Recognition of a carrier domain-containing protein by an antibody Fv

The target was a carrier domain-containing protein from a Pseudomonadota bacterium: MLSALTLDPDIRGVSLNPTDVVQNIIRILRTEFPVLLDIDLQPTTTLLSSGLLDSFAMVTLLASLEQGYAINVDADTLDVMLFETPESIASIVLDAKYHSKG

The starting Fv had these heavy (HC) and light (LC) chains, each numbered sequentially: VH: DVQLQESGPSLVKPSQTLSLTCSVTGDSAVSKELSWIRKFPGNRLEYMGFVKDPGSLDYNPSLKSRISITRDTSKNQYYLDLNSVTTEDTATYYCANYYFDYWGQGTLVTVSA VL: DIVLTQSPATLSVTPGNSVSLSCRASQSTEQQPHWYQQKSHESPRLLIKYASLRSSGIPSRFSGSGSGTDFTLSINSVETEDFGMYFCQQTGGDPETFGGGTKLEIK

Computed backbone of the complex, before any changes:
Amino acid sequence: MLSALTLDPDIRGVSLNPTDVVQNIIRILRTEFPVLLDIDLQPTTTLLSSGLLDSFAMVTLLASLEQGYAINVDADTLDVMLFETPESIASIVLDAKYHSKG
Amino acid sequence: DVQLQESGPSLVKPSQTLSLTCSVTGDSAVSKELSWIRKFPGNRLEYMGFVKDPGSLDYNPSLKSRISITRDTSKNQYYLDLNSVTTEDTATYYCANYYFDYWGQGTLVTVSA
Amino acid sequence: DIVLTQSPATLSVTPGNSVSLSCRASQSTEQQPHWYQQKSHESPRLLIKYASLRSSGIPSRFSGSGSGTDFTLSINSVETEDFGMYFCQQTGGDPETFGGGTKLEIK
């Protein structure tokens, strides 16, 4: 649901709190992938190696993050291992935010 | 998956130019931006600079007068030149991508007469 | 330059016990610091990004916290493979700088 991924426009110009980003990603994961509703998602929960997240889900999640955080992620430089946990996924957002100034 | 590898001479004489190459291999396109870092005896790390597409550069101000970082996108190689070296430039030299999640193995360069 | 002061310089611990490593910045930056592990004869390994975000493949016994100028890397139930050097790094200032490191060694 794209509306569930639309965040407050005020985050576009402010610092992102890493803990808040992780919690938002957990919320997005539960919203976009109903199979995860039965999983107690923690910041360190493995997603790729556990089989909870496949390549289609990664593409969907990336699109949701780009829309929700108003960022562009350079897919050519993206290490897919960053999708392993909610914490490592959050670093995709923060990297994109701080790279956008370059 | 992605590998970075430093290469170059292990011994350089004072007043010469230290020249190193970083080769990038693998499926990831980390070759857009690459940094050079060195580690002195005694475990002190120093950021030296980076190069990014399309040829933007950033150098540590302490090295700006003697450092040159360049790239060859056709070979996926990055080059470090450090001019007029002294024994104080003896260190292990690393290349790393912009996010510092991929590092080369490091190469020790000794500057000695 | 933003100076990162790491303490203690050496920390001795018995495997199974928990430790905390300190990194203090001479001034704050928006881009909170990163943490690296470097074992003997190895290159640095990124552990924590942006003060608290574990890099992929990093065990949950590693955690980071802090804000402003005071940051902590915690290792719960230290394992024998955890011994080595730990460095913090800031990237918000010019130049980017690293802390002087903490050596984690067996007690």

All structures, and the effect of every sequence change, were predicted by computation rather than measured.

In the first step, when HC Tyr99His, LC Gln31Arg and LC Thr91Asp were put into the binder, predicted affinity rose. In CDR-H3, the tyrosine had rested against target Asp95 and His99, whereas the smaller histidine kept only Asp95. LC Arg31 in CDR-L1 lay against target Tyr98 as the glutamine had, and LC position 91 made no lasting contact in either form. These contacts did not explain the gain, but all three changes entered the baseline.

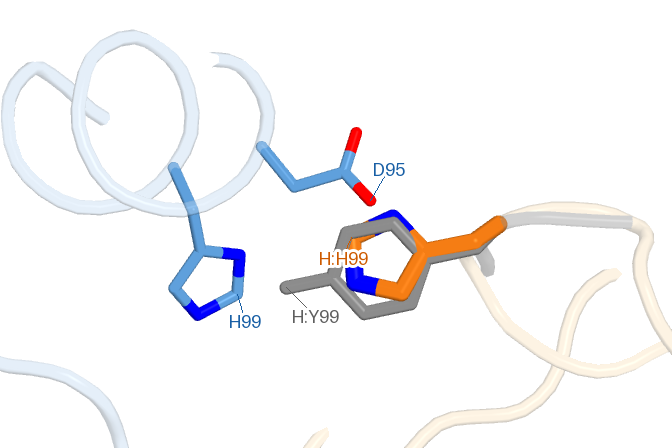
HC Tyr99His is shown with target Asp95 and His99, with the old side chain gray, the new one orange and target residues blue. Each close-up shows one of several predicted models, with close polar atoms joined by dashes; the text follows the consensus of the predictions, so the two can differ.

The second step, HC His99Asn with LC Leu53Tyr, was predicted to come out far behind the baseline. The histidine had touched target Asp95, and the leucine in CDR-L2 had nestled against a helical patch formed by target Pro18, Glu87, Ala90 and Ser91. The variant could not be placed reliably on the target. A bulky ring may have suited that patch poorly, although either change could have been responsible.

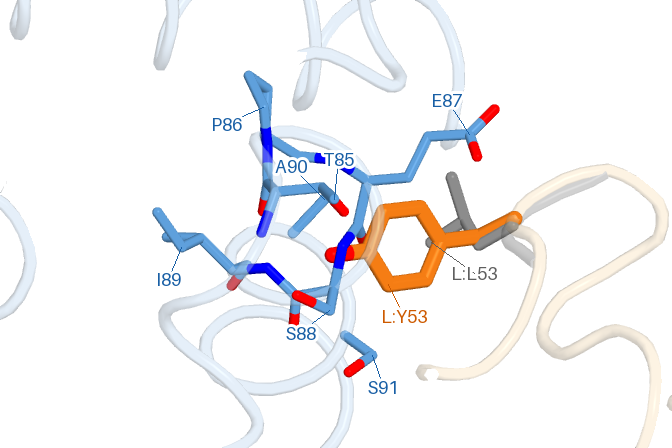
LC Leu53Tyr is overlaid on the earlier design's pose beside target Glu87, Ala90 and Ser91.

Next, HC Ala29Gln and LC Leu53Lys pushed computed binding sharply downward. The alanine in CDR-H1 had only grazed target Asp76 and Thr77, while the leucine was closely engaged. No dependable arrangement of the complex emerged. The likelier cause was a flexible, charged side chain replacing the nonpolar one beside target Pro18 and Ala90, even with the opposite charge of Glu87 nearby.

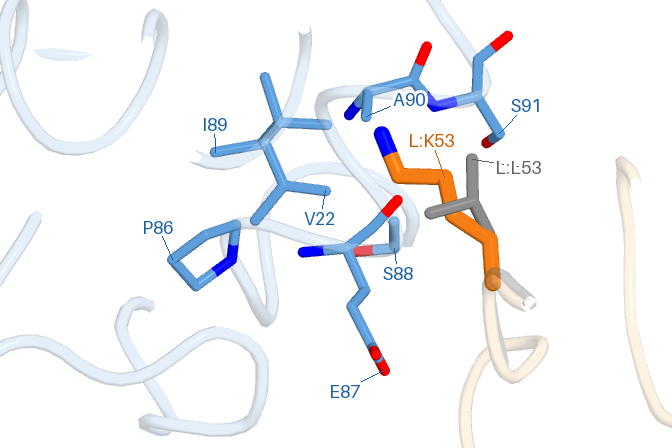
LC Leu53Lys is overlaid on the earlier design's pose near target Val22, Glu87, Ala90 and Ser91.

The variant with LC Arg31Val, LC Leu53Glu and LC Arg54Asn was modelled as a much worse binder than the baseline. Besides the leucine, it gave up the arginine against target Tyr98 and LC Arg54, which had touched target Thr44 and held Glu87 through a salt bridge and a backbone hydrogen bond. Its own contacts were uncertain. Adding a negative charge near Glu87 while removing a positive one plausibly created repulsion.

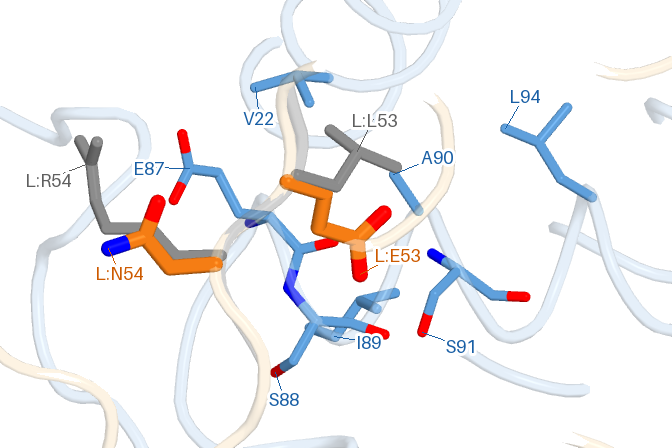
LC Leu53Glu and LC Arg54Asn are overlaid on the earlier design's pose with target Glu87, Ala90, Ser91 and Leu94.

Given HC Ala29Val, LC Ser52Asp and LC Leu53Ile, expected binding dropped steeply, and no trustworthy pose was found. The alanine had been peripheral, and the serine had just brushed target Pro18, Thr19 and Glu87. Aspartate may have been repelled by Glu87, and isoleucine, which branches closer to the backbone than leucine, may have fitted the helical patch less well. The step did not separate these possibilities.

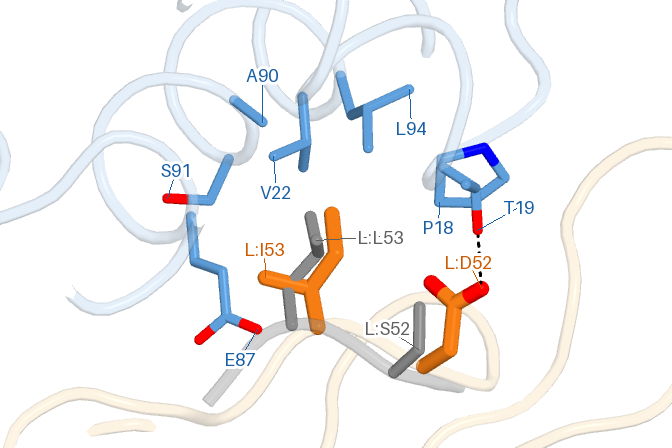
LC Leu53Ile and LC Ser52Asp are shown with target Pro18, Thr19, Glu87, Ala90 and Ser91.

When HC Tyr98Asp, HC Tyr102Phe and LC Tyr50Val were introduced, predicted affinity fell a long way. HC Tyr98 had leaned on target His99, and HC Tyr102 had hydrogen-bonded to target Asp79. LC Tyr50 had covered target Pro18, Leu94, Asp95 and Tyr98, with a hydrogen bond to Asp95. The variant's position was unresolved, but losing two rings and three hydroxyl groups presumably cost both packing and polar contacts.

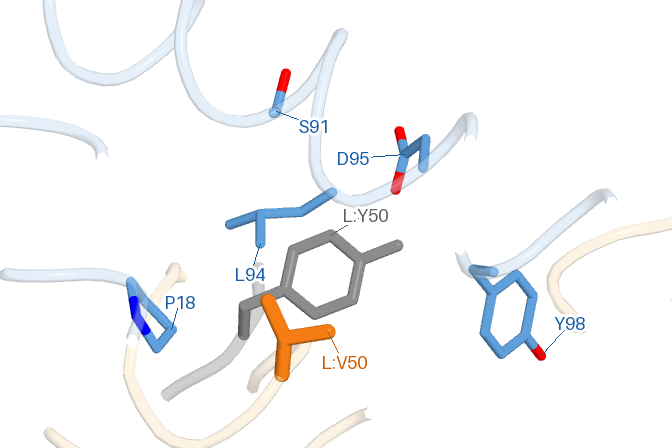
LC Tyr50Val is shown among target Pro18, Ser91, Leu94, Asp95 and Tyr98.

The combination of HC Val30Gly, LC Arg31Lys and LC Ser52Thr was predicted to come out about level with the baseline. Glycine gave up the valine's faint contact with target Thr77 and Asp79, lysine took over the packing against target Tyr98, and threonine, like serine, only skimmed Pro18 and Glu87. Elsewhere, HC Lys32 left Thr77 and LC Arg54 lost its backbone hydrogen bond to Glu87, apparently at little cost. The changes were not kept.

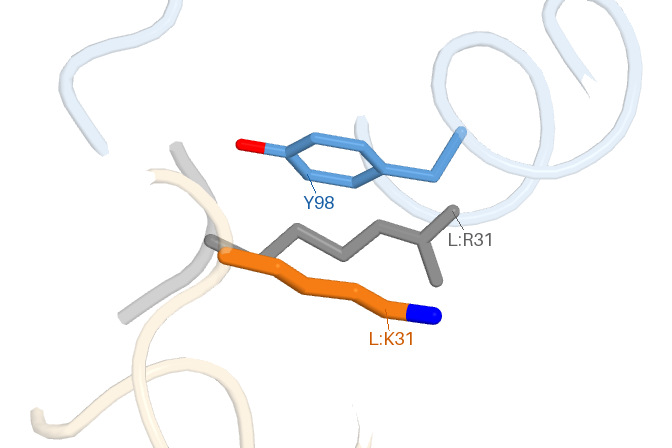
LC Arg31Lys is shown beside target Tyr98.

Together, HC Glu33Asp, LC Arg31Tyr and LC Arg54His pushed modelled binding downward. HC position 33 had no stable contact before or after, and the new tyrosine still met target Tyr98. The histidine hydrogen-bonded to target Glu87 and preserved the backbone bond, but lacked the arginine's salt bridge and its reach to Thr44. LC Lys49 gained contact with target Ser91, while LC Tyr50 parted from target Tyr98, perhaps disturbed by the added ring.

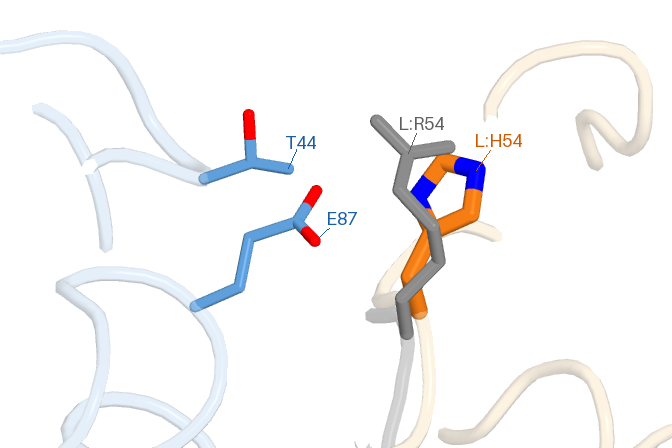
LC Arg54His is shown with target Thr44 and Glu87.

The variant pairing HC Ser31Arg with LC Arg54His was computed to be about as good a binder as the baseline, and was not adopted. Neither residue at HC position 31 engaged the target steadily. The histidine again exchanged the salt bridge to target Glu87 for a hydrogen bond, and LC Lys49 again reached Ser91. The bridge thus seemed dispensable, which cast suspicion on the other two changes of the preceding step.

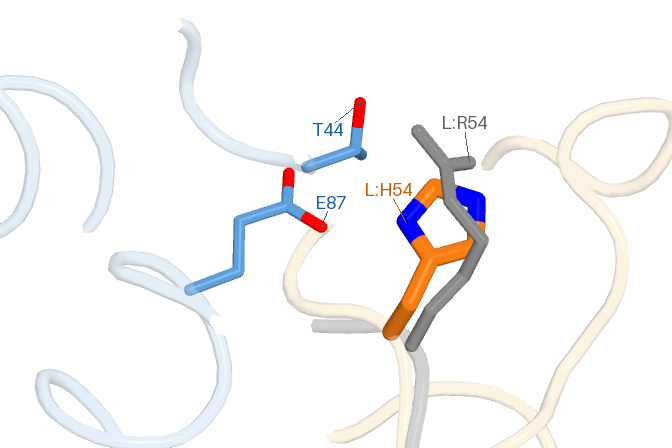
LC Arg54His is drawn next to target Thr44 and Glu87.

Given HC Ser31Arg, LC Ser52Val and LC Arg54His, predicted binding rose, and all three joined the baseline. Valine settled against target Pro18, which serine had scarcely reached, and the pose shifted. HC Arg31 now packed against and hydrogen-bonded to target Thr77, including its backbone, as HC Lys32 withdrew from it. LC His54 touched both Thr44 and Glu87. Only the valine distinguished this step from the preceding one, so it earned the credit in this background, probably by giving the proline ring a nonpolar partner.

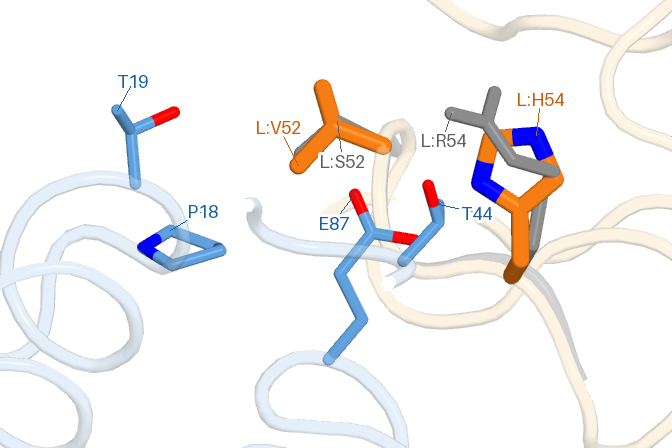
LC Arg54His and LC Ser52Val are shown with target Pro18, Thr19, Thr44 and Glu87.

When HC Asp101Glu and LC Ser55Arg were added, computed affinity rose, and both were carried forward. Neither original residue had held a steady contact, nor did the new arginine. The longer glutamate in CDR-H3 approached target Asp95, normally an unfavorable pairing of like charges. HC Lys32 regained target Thr77 and LC Ser56 met target Glu84, while HC Arg31 lost its bond to the Thr77 backbone. The changed residues' own contacts did not account for the gain.

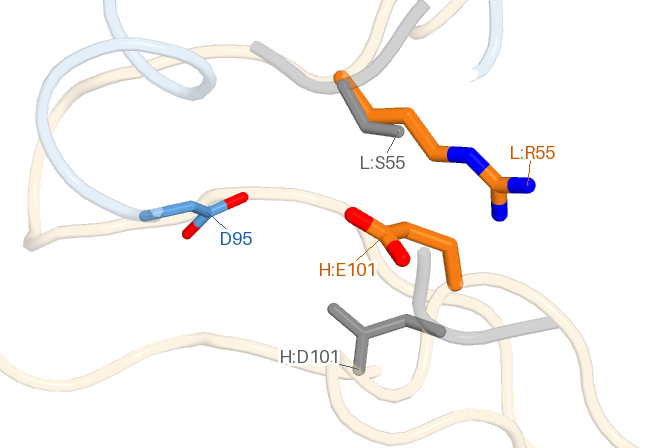
HC Asp101Glu and LC Ser55Arg are shown with target Asp95.

A step combining HC Ala29Leu, HC Phe50Tyr and HC Tyr98Leu was predicted to finish roughly even with the baseline, which was retained. HC Leu29 spread over target Thr77, Leu78 and Asp79, where alanine had merely grazed Thr77. Either ring at HC position 50 lay against target Lys101. HC Leu98 lost the tyrosine's contact with target His99 but stayed against Lys101 and added a backbone hydrogen bond to it. The extra contacts brought no evident net benefit.

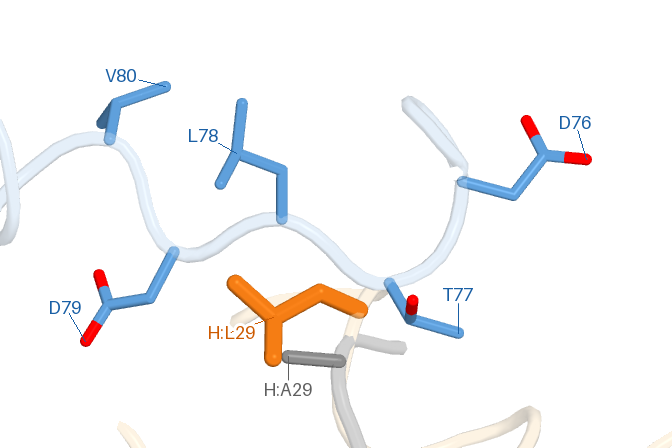
HC Ala29Leu is shown alongside target Asp76, Thr77, Leu78, Asp79 and Val80.

HC Tyr102Val and LC Leu53Tyr then drove expected binding far downward. Valine lost both the packing and the hydrogen bond with target Asp79. LC Tyr53 kept the leucine's partners, extended to target Val22 and Leu94, and hydrogen-bonded to the Pro18 backbone, while LC Asp94 gained a salt bridge to target Lys101. However, LC Val52 came away from Pro18, and LC His54 lost its packing and a hydrogen bond with Glu87. The larger ring seemed to gain contacts at its neighbors' expense, though the loss at Asp79 may also have mattered.

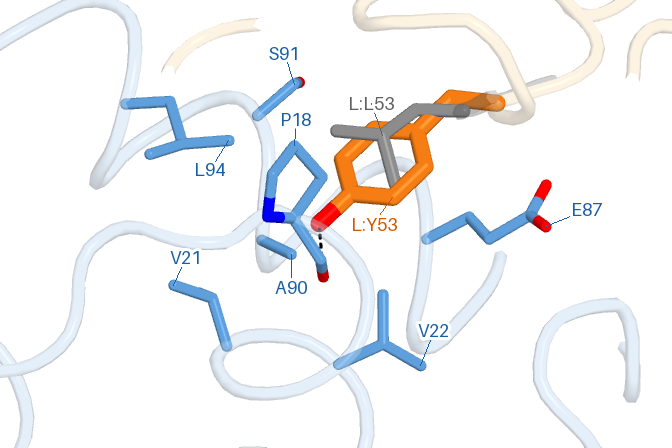
LC Leu53Tyr is shown among target Pro18, Val22, Glu87, Ala90, Ser91 and Leu94.

The variant with HC Ser56Gln and LC Arg31Gln was modelled as binding about as well as the baseline, and was set aside. In CDR-H2, glutamine made fuller contact with target Gly102 than serine had. LC Gln31, the starting residue, matched arginine in lying against target Tyr98 and hydrogen-bonding to its backbone, which suggested that no positive charge was needed there. LC Tyr50 also regained its packing against target Asp95.

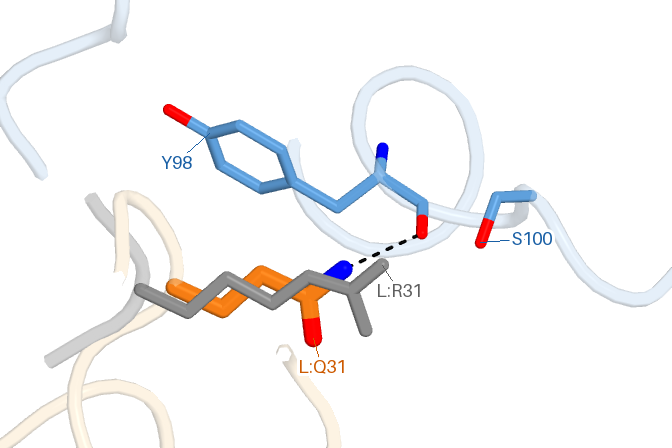
LC Arg31Gln is shown with target Tyr98 and Ser100.

Given HC Phe50Leu, LC Arg31Pro and LC Tyr50Lys, predicted binding dropped greatly, leaving the arrangement of the complex in doubt. The phenylalanine had touched target Lys101 and the arginine target Tyr98, while the tyrosine had spanned Pro18, Leu94 and Tyr98 and hydrogen-bonded to Asp95. Lysine could in principle pair with Asp95 but probably could not replace the ring's broad face, and proline may have distorted CDR-L1.

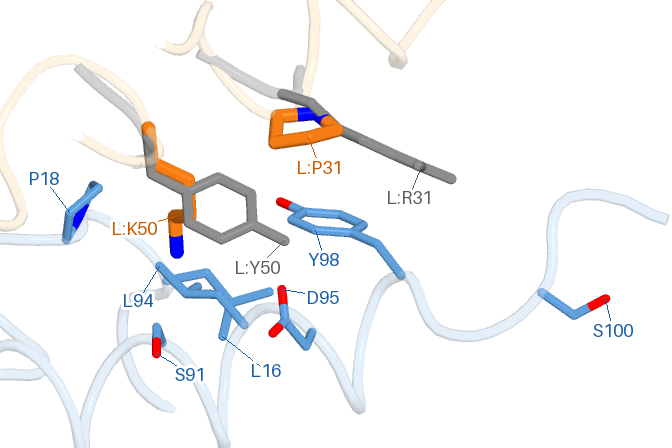
LC Tyr50Lys and LC Arg31Pro are overlaid on the earlier design's pose with target Pro18, Leu94, Asp95 and Tyr98.

The best design was the baseline established in the eleventh step: VH: DVQLQESGPSLVKPSQTLSLTCSVTGDSAVRKELSWIRKFPGNRLEYMGFVKDPGSLDYNPSLKSRISITRDTSKNQYYLDLNSVTTEDTATYYCANYHFEYWGQGTLVTVSA VL: DIVLTQSPATLSVTPGNSVSLSCRASQSTERQPHWYQQKSHESPRLLIKYAVLHRSGIPSRFSGSGSGTDFTLSINSVETEDFGMYFCQQDGGDPETFGGGTKLEIK

It carried HC Ser31Arg, Tyr99His and Asp101Glu, together with LC Gln31Arg, Ser52Val, Arg54His, Ser55Arg and Thr91Asp. It was predicted to bind far better than the starting Fv, through a confidently modelled interface.

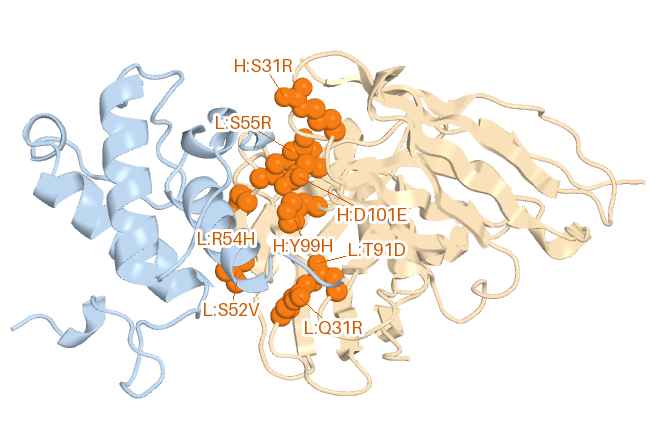
The whole final complex is shown with the target pale blue, the binder pale orange and side chains that differ from the start as orange spheres.

Against this target, the predictions favored an interface built around CDR-L2: tyrosine at LC position 50 against target Leu94, Asp95 and Tyr98, a small nonpolar valine at 52 against Pro18, and leucine at 53 against Pro18, Glu87, Ala90 and Ser91. LC position 54 accepted arginine or histidine as a polar partner for Glu87, and LC position 31 accepted the long polar side chains of arginine, lysine or glutamine. Around this center, the best design had salt bridges from LC Lys49 to target Asp95 and from LC Glu96 to target Lys101, and a hydrogen bond from HC Tyr102 to target Asp79.

The predictions disfavored every variant that replaced LC Leu53, whether with an aromatic residue, a charged one or even isoleucine, and every variant that replaced LC Tyr50 or HC Tyr102. Those changes always came with others, so the case for preserving a residue was strongest for the repeatedly tested leucine.